Biochemist: The target is the putative adenylyl cyclase CyaB from Peptoniphilus ivorii.

Target sequence: MEREMEIKVLDIDREAVEADLIAFGAKKVSEEVHQTVRINSDAHPVDEEKGYLRIRRVVKESDERIEMTFKEKIGEGAVKLYDEHTALIDEMESMRKILALLGFNRQIYGKKHRISYEKDGLRFDLDRWDADTFPVPYMEIEGPNAEAIYEAVRALGLPEDRISSKTIGELKESWNK

Starting minibinder: MREEAKELMKELRELIEKLEDPDLKKLFFAALKSVEEKYKNGEIDEYYIARLKRNIAFLKPQV

A model of the two together, with the target as the first chain:
């Protein structure tokens, strides 16, 4: 179980933000492709206000892992707070089929490219989904508390009117309007 | 503040042009163009000035 505190800064210029992170003294720590399936059930619906289930294949340059995670929503405000309950699994397709046979028939696929930077206990994730999942790139800032996160927002000169604590699913619904 | 931004953008561009790493050069040109767009729209503030100064300070020892 891992506790996660974060915000999203929407509709960024990825290359410009990456330069600003480098000049800020942040260090690149990874570049990954995430192949995800978000899972729910018509028969036994998981209330999305309480969290959501996903399986994610994380592909790095010379390595990959497959994670099954329930993201439990703990709170929402100036930042988003989740507890992540993760199990590593050996095989994505079989687990997906097992869940489908158990009634978890709502399965939504997505593919995301992520570049990650770190500085002083903060993590900066530059994300871009496939166009069907979410139309614009964004950055997630994860940190030990809201004060540290928002201090970084100001230091980087990020547009505060594009800050959100919503999930991509929630944002996709409102973004199309 | 517009005159300061104009001079900082000029200095930053000169530093970027001296970079040898083409990937780094590409990133910092993107950052410069982002600020230049704000300048053209009259949207420069103290945060953009600070970003320009930080980028310049980072690049000076690189060239």
């Amino acid at each position: 179980m891992e506790r996660e505190m974060e915000i999203k800064v929407l509709d960024i210029d990825r290359e410009a933000v990456e330069a600003d992170l480098i000049a800020f003294g942040a260090k690149k720590v990874s570049e990954e492709v995430h192949q995800t399936v978000r899972i729910n059930s018509d028969a036994h619906p998981v209330d999305e206000e309480k969290g959501y289930l996903r399986i994610r294949r994380v592909v790095k340059e010379s390595d990959e892992r497959i994670e099954m995670t329930f993201k439990e929503k703990i709170g929402e405000g100036a930042v988003k707070l989740y507890d992540e309950h993760t199990a590593l699994i050996d095989e994505m397709e079989s687990m997906r089929k097992i869940l489908a046979l158990l009634g978890f028939n709502r399965q939504i696929y997505g593919k995301k490219h992520r570049i990650s930077y770190e500085k002083d206990g903060l993590r900066f994730d530059l994300d871009r989904w496939d166009a069907d999942t979410f139309p614009v790139p964004y950055m997630e800032i994860e940190g030990p508390n809201a004060e540290a996160i928002y201090e970084a927002v100001r230091a980087l000169g990020l547009p505060e009117d594009r800050i959100s604590s919503k999930t991509i699913g929630e944002l996709k619904e409102s973004w199309n309007k | 503040m517009r005159e300061e931004a104009k001079e900082l953008m000029k200095e930053l561009r000169e530093l970027i042009e001296k970079l040898e790493d083409p990937d780094l050069k590409k990133l910092f040109f993107a950052a410069l163009k982002s600020v230049e767009e704000k300048y053209k729209n009259g949207e420069i503030d103290e945060y953009y000035i600070a970003r320009l100064k930080r980028n310049i300070a980072f690049l000076k020892p690189q060239v």

Structural biologist: Every structure and binding outcome here is computed, not measured.

Biochemist: What does L27K/N55Q/P61G do to binding?

Structural biologist: It enhances predicted binding, so this becomes the parent. On binder helix 2, Lys27 lies against target Glu15 and Glu18 as leucine did, but brings a complementary charge. On helix 3, Gln55 keeps the hydrogen bond to target Asp20 and also reaches Ala23. Position 61 makes no lasting contact either way. No single change can take the credit.

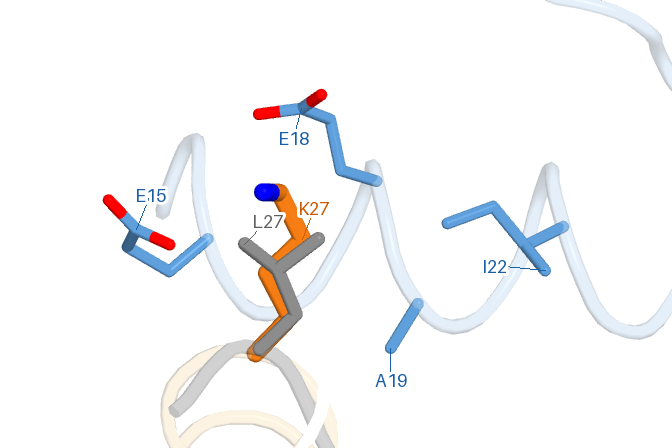
L27K near target Glu15, Glu18, Ala19 and Ile22, with the old side chain gray, the new one orange and target residues blue. Throughout, dashed lines are the polar contacts of just the one model drawn; the text counts only contacts that most of the models share.

Biochemist: Is Y48A a good idea or a bad one?

Structural biologist: A good one: predicted affinity rises, and it carries forward. Neither tyrosine nor alanine at this helix 3 position steadily touches the target, so the contacts don't explain the gain.

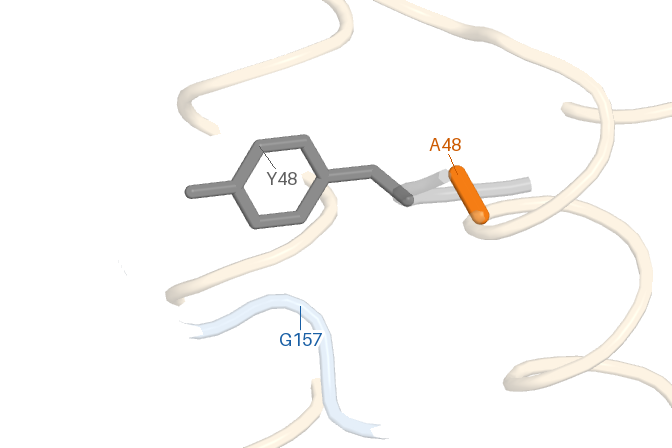
Y48A near target Gly157.

Biochemist: Is A30F an upgrade on the parent?

Structural biologist: No, a large predicted downgrade. Ala30, on helix 2, nestles against target Glu15 and Ala16, while phenylalanine touches only Glu15. Binder Leu24 picks up target Ile22, but Lys27 loses a salt bridge to target Glu18, and Arg54 leaves target Phe24. The ring probably needs more room than there is.

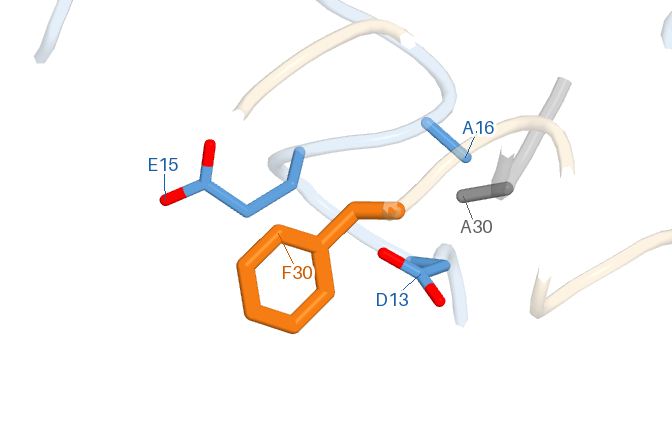
A30F near target Asp13, Glu15 and Ala16.

Biochemist: Sum up the effect of F28Y.

Structural biologist: Sharply reduced binding in the prediction. Phe28, on helix 2, rests on target Ala19 and Ala23. Tyrosine hydrogen-bonds to their backbone but packs only against Ala19, and binder Arg54 loses target Phe24. This nonpolar patch seems to accommodate a hydroxyl poorly, even one with partners.

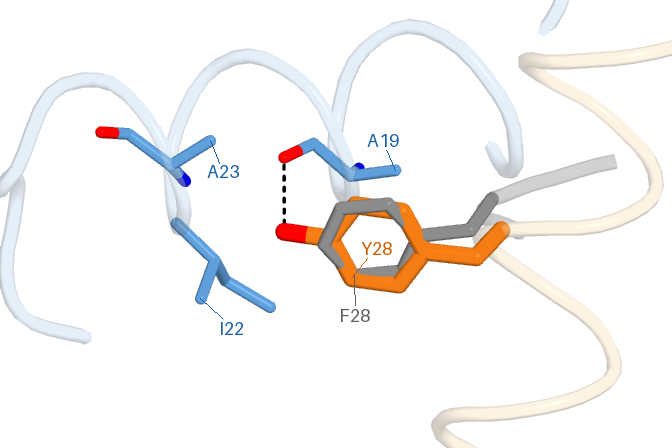
F28Y near target Ala19, Ile22 and Ala23.

Biochemist: S34N: good or bad for binding?

Structural biologist: Good. Modelled affinity rises, making this the new parent. The position is on helix 2, and neither side chain has a persistent target contact, so the reason is unclear.

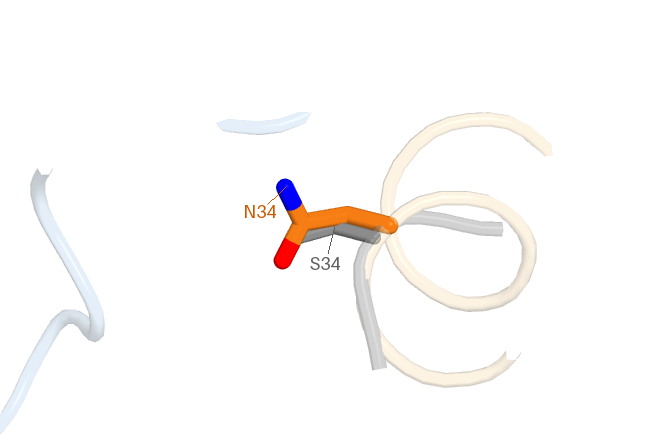
S34N, with no target residue close enough to be drawn.

Biochemist: Does K27P improve on that parent?

Structural biologist: No, it is predicted to be far worse. Lys27 lies along target Glu15, Glu18 and Ala19, with a salt bridge to Glu18. Proline keeps only Ala19, and binder Arg51 loses target Gly157. Besides giving up reach and charge, proline lacks a backbone NH and may distort helix 2.

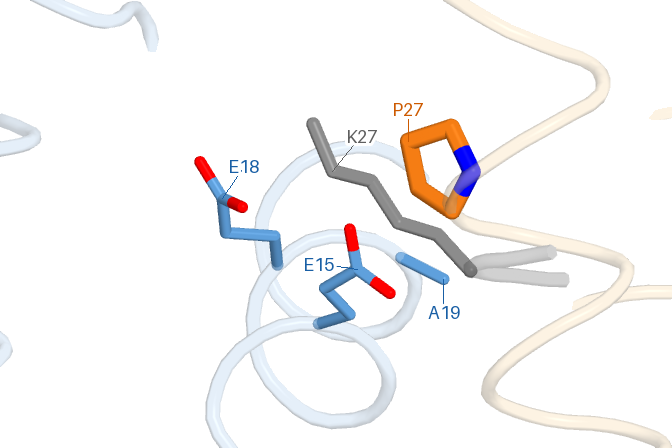
K27P near target Glu15, Glu18 and Ala19.

Biochemist: What is the consequence of K27G/F28D/Y47F?

Structural biologist: Expected binding falls steeply, and no reliable pose emerges. Glycine removes the side chain that pairs with target Glu18. Aspartate puts a charge where Phe28 covers target Ala19 and Ile22. Tyr47, which leans on target Arg154 from helix 3, loses its hydroxyl. The first two look costlier, but this step cannot separate them.

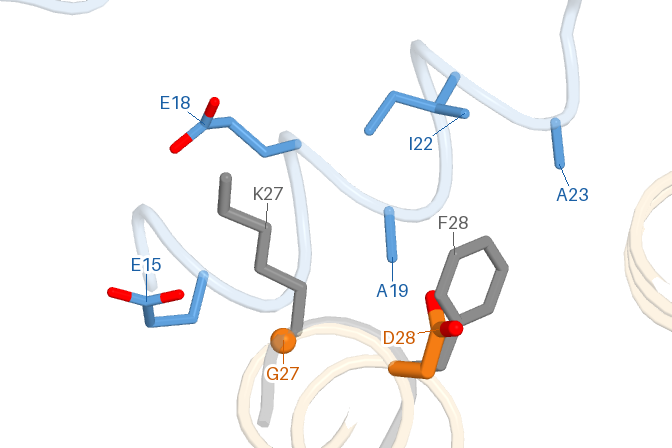
K27G and F28D laid onto the parent's pose, near target Glu15, Glu18, Ala19, Ile22 and Ala23.

Biochemist: Good idea or bad: A31Q/R51Y/R54K?

Structural biologist: Bad. Predicted binding drops heavily, and the model cannot place the binder with confidence. In the parent, Ala31 touches target Ala16, Arg51 forms a salt bridge with target Asp20, and Arg54 lies on target Phe24 while hydrogen-bonding to the Ala155 backbone. Added bulk, lost charge or lysine's shorter reach could each contribute.

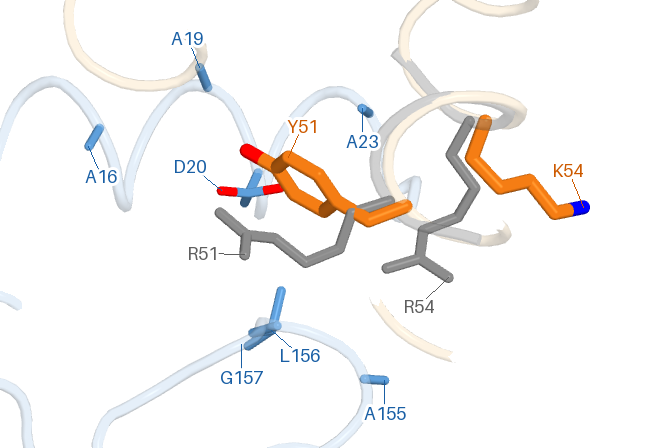
R51Y and R54K laid onto the parent's pose, near target Ala16, Asp20, Ala155 and Leu156.

Biochemist: Is F28Y an upgrade now that the parent carries Asn34?

Structural biologist: No, it is again a large predicted downgrade, this time without a trustworthy pose. The parent's Phe28 sits on target Ala19 and Ile22, and the result reinforces the inference that they suit a purely nonpolar ring.

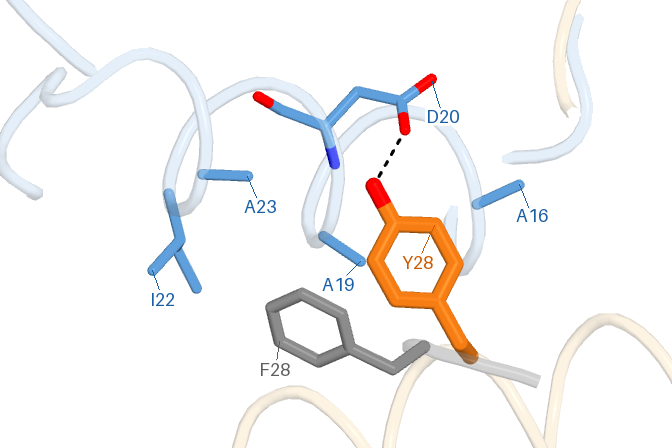
F28Y near target Ala19, Ile22 and Ala23.

Biochemist: How does A31L affect binding?

Structural biologist: It reduces computed binding. On helix 2, leucine extends alanine's contact with target Ala16 to Ala19 and Asp20. Salt bridges also appear from binder Lys26 to target Glu15, and from binder Arg54 to target Asp20. More contact is not necessarily better: leucine may crowd the helices or shield Asp20 from water.

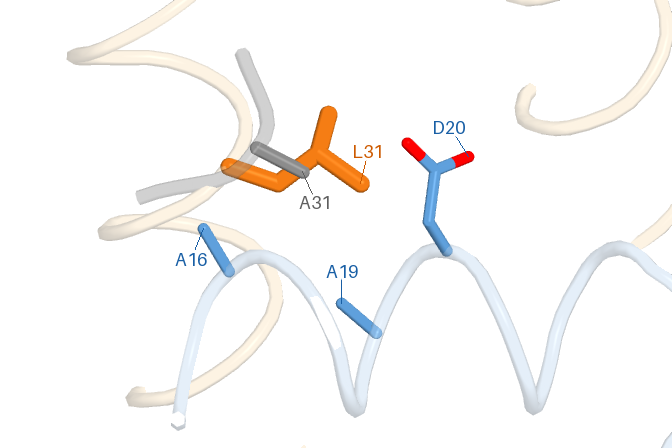
A31L near target Ala16, Ala19 and Asp20.

Biochemist: Is A30T a good move or a bad one?

Structural biologist: Bad, with a large drop in predicted affinity. Like phenylalanine, threonine keeps target Glu15 but loses Ala16. Binder Asn34 gains a hydrogen bond to target Asp13, while Lys27 slips off target Ala19. Even modest extra bulk seems too much, and a beta-branched residue is less comfortable in a helix.

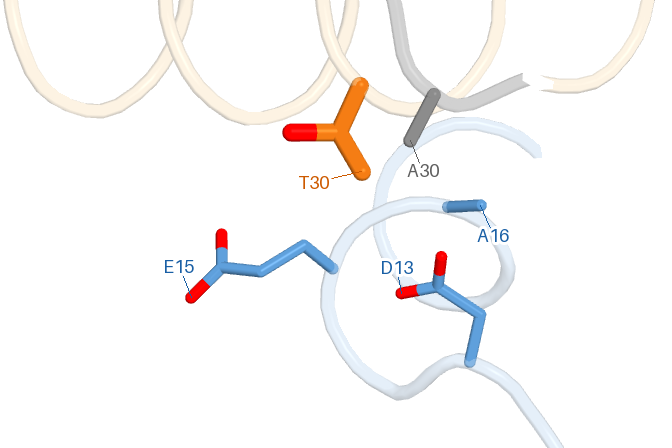
A30T near target Asp13, Glu15 and Ala16.

Biochemist: Does the reversion Q55N beat the parent?

Structural biologist: No, it's a sideways move in the prediction, so Gln55 stays. Glutamine hydrogen-bonds to target Asp20 and rests against Ala23, while the shorter asparagine only grazes those residues and Ala19. Glutamine's closer contacts apparently add little here.

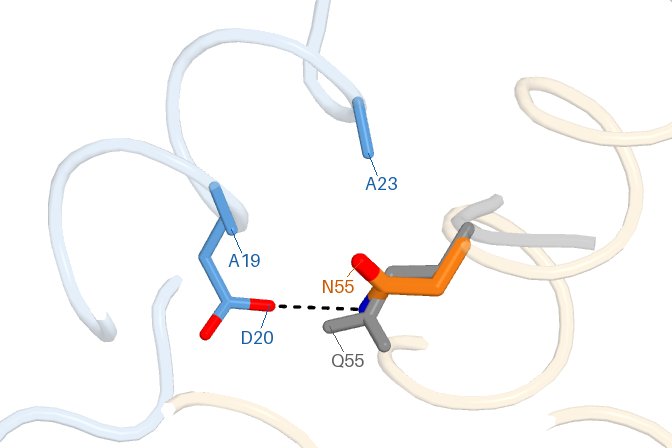
Q55N near target Ala19, Asp20 and Ala23.

Biochemist: Sum up R51Y on its own.

Structural biologist: Greatly reduced predicted binding. From helix 3, Arg51 pairs with target Asp20 and lies against Leu156 and Gly157. Tyrosine instead touches target Ala16 and Asp20, without a salt bridge, and the pose shifts. Binder Lys26 and Lys27 leave target Glu15, and Lys27 ends up near the like charge of target Lys28. The arginine probably helps hold the binder in register.

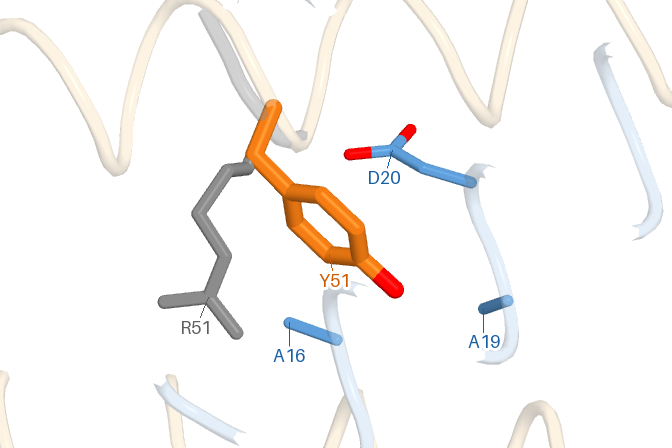
R51Y near target Ala16, Ala19 and Asp20, with the parent laid onto the new pose.

Biochemist: And R51L, good or bad?

Structural biologist: Bad: modelled binding drops sharply. Leucine touches target Asp20 but cannot balance its charge, and the contacts with Leu156 and Gly157 disappear. That suggests the trouble goes beyond tyrosine's bulk.

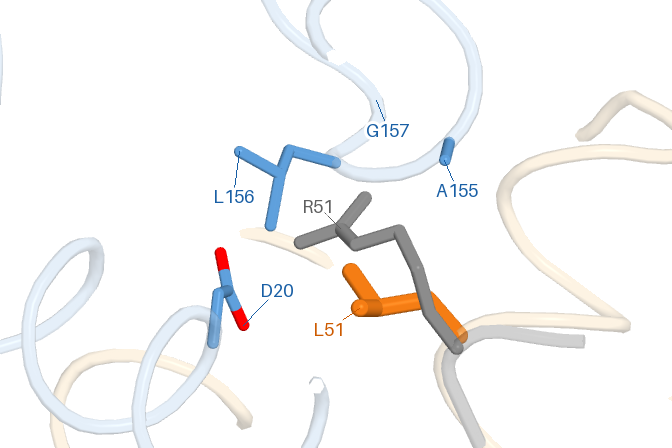
R51L near target Asp20, Ala155, Leu156 and Gly157.

Biochemist: Is D23N/L24F/F28Y an upgrade?

Structural biologist: No, a severe predicted downgrade, with no dependable pose. All three are on helix 2. In the parent, Asp23 has no lasting target contact, Leu24 just brushes target Ile22, and Phe28 covers target Ala19 and Ile22. F28Y alone is already very costly in the model, so we learn little about the other two.

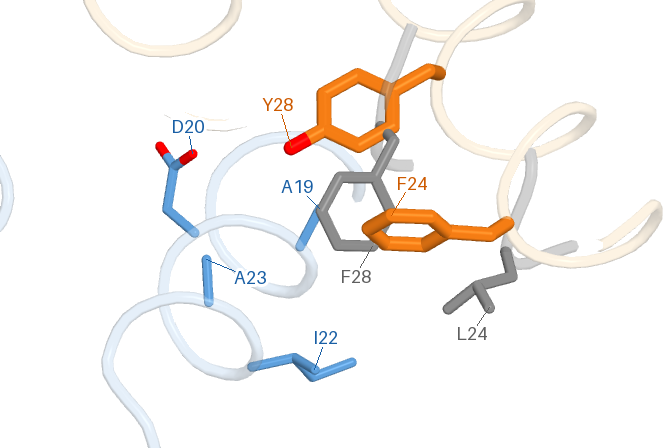
F28Y and L24F near target Ala19, Asp20, Ile22 and Ala23.

Biochemist: What does K38W mean for binding?

Structural biologist: Much weaker predicted binding. Lys38, on helix 2, only skims target Gly157, and tryptophan finds no steady contact. Binder Lys26 gains a salt bridge to target Glu15, while Arg51 trades its packing against target Leu156 and Gly157 for packing against Asp20 and a hydrogen bond to the Leu156 backbone. Disturbing that arginine may be the cost, though the contacts don't settle it.

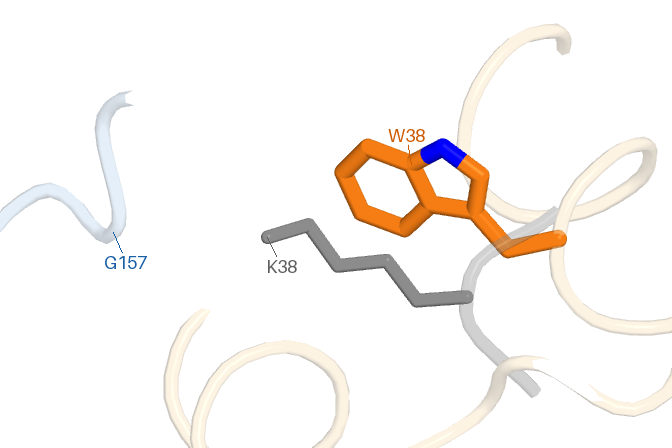
K38W near target Gly157.

Biochemist: R51I: good idea or bad?

Structural biologist: Bad. Expected affinity falls, though less steeply than with leucine or tyrosine. Isoleucine touches target Asp20 without a salt bridge and loses Leu156 and Gly157, while binder Gln55 loses its hydrogen bond to Asp20. New contacts from binder Lys26, Asn34 and Tyr47 to target Glu15, Asp13 and Gly157, respectively, may soften the loss.

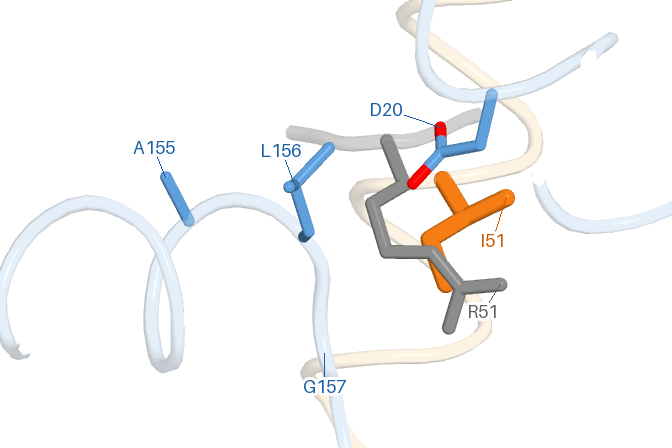
R51I near target Asp20, Ala155, Leu156 and Gly157.

Biochemist: Which design is best overall?

Structural biologist: The one carrying L27K/S34N/Y48A/N55Q/P61G. It is predicted to bind far better than the start, with a confidently modelled interface.

Final sequence: MREEAKELMKELRELIEKLEDPDLKKKFFAALKNVEEKYKNGEIDEYAIARLKRQIAFLKGQV

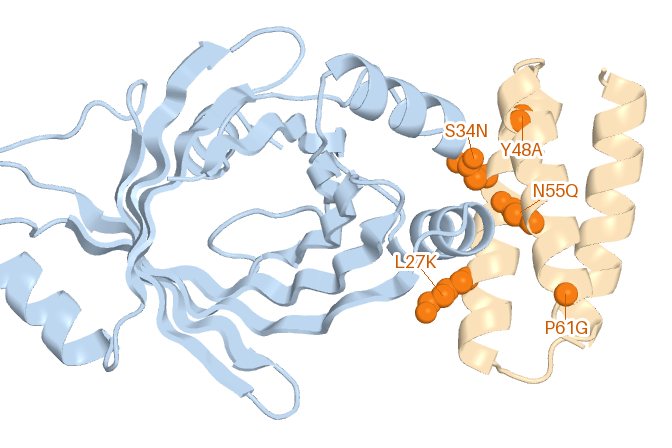
The final complex, with the target pale blue, the binder pale orange and side chains that differ from the start as orange spheres.

Biochemist: So what does this target want from a binder?

Structural biologist: The predictions favor long, positive side chains facing its acidic residues: Arg51 at target Asp20, and Lys27 along target Glu15 and Glu18. They favor small alanines at binder positions 30 and 31, against target Ala16, and nonpolar Phe28 over target Ala19 and Ile22.

Binder Lys26 on target Glu15, Tyr47 on Arg154, Arg54 on Phe24 and Ala155, and Phe58 on Ile22 and Ala23 complete the interface, though none is changed alone. Position 55 accepts either amide. Ala48 and Asn34 are favored without any clear contact to explain why.

The predictions argue against bulk at 30 or 31, a hydroxyl on the ring at 28, proline at 27, tryptophan at 38, and trading Arg51 for an uncharged, hydrophobic side chain.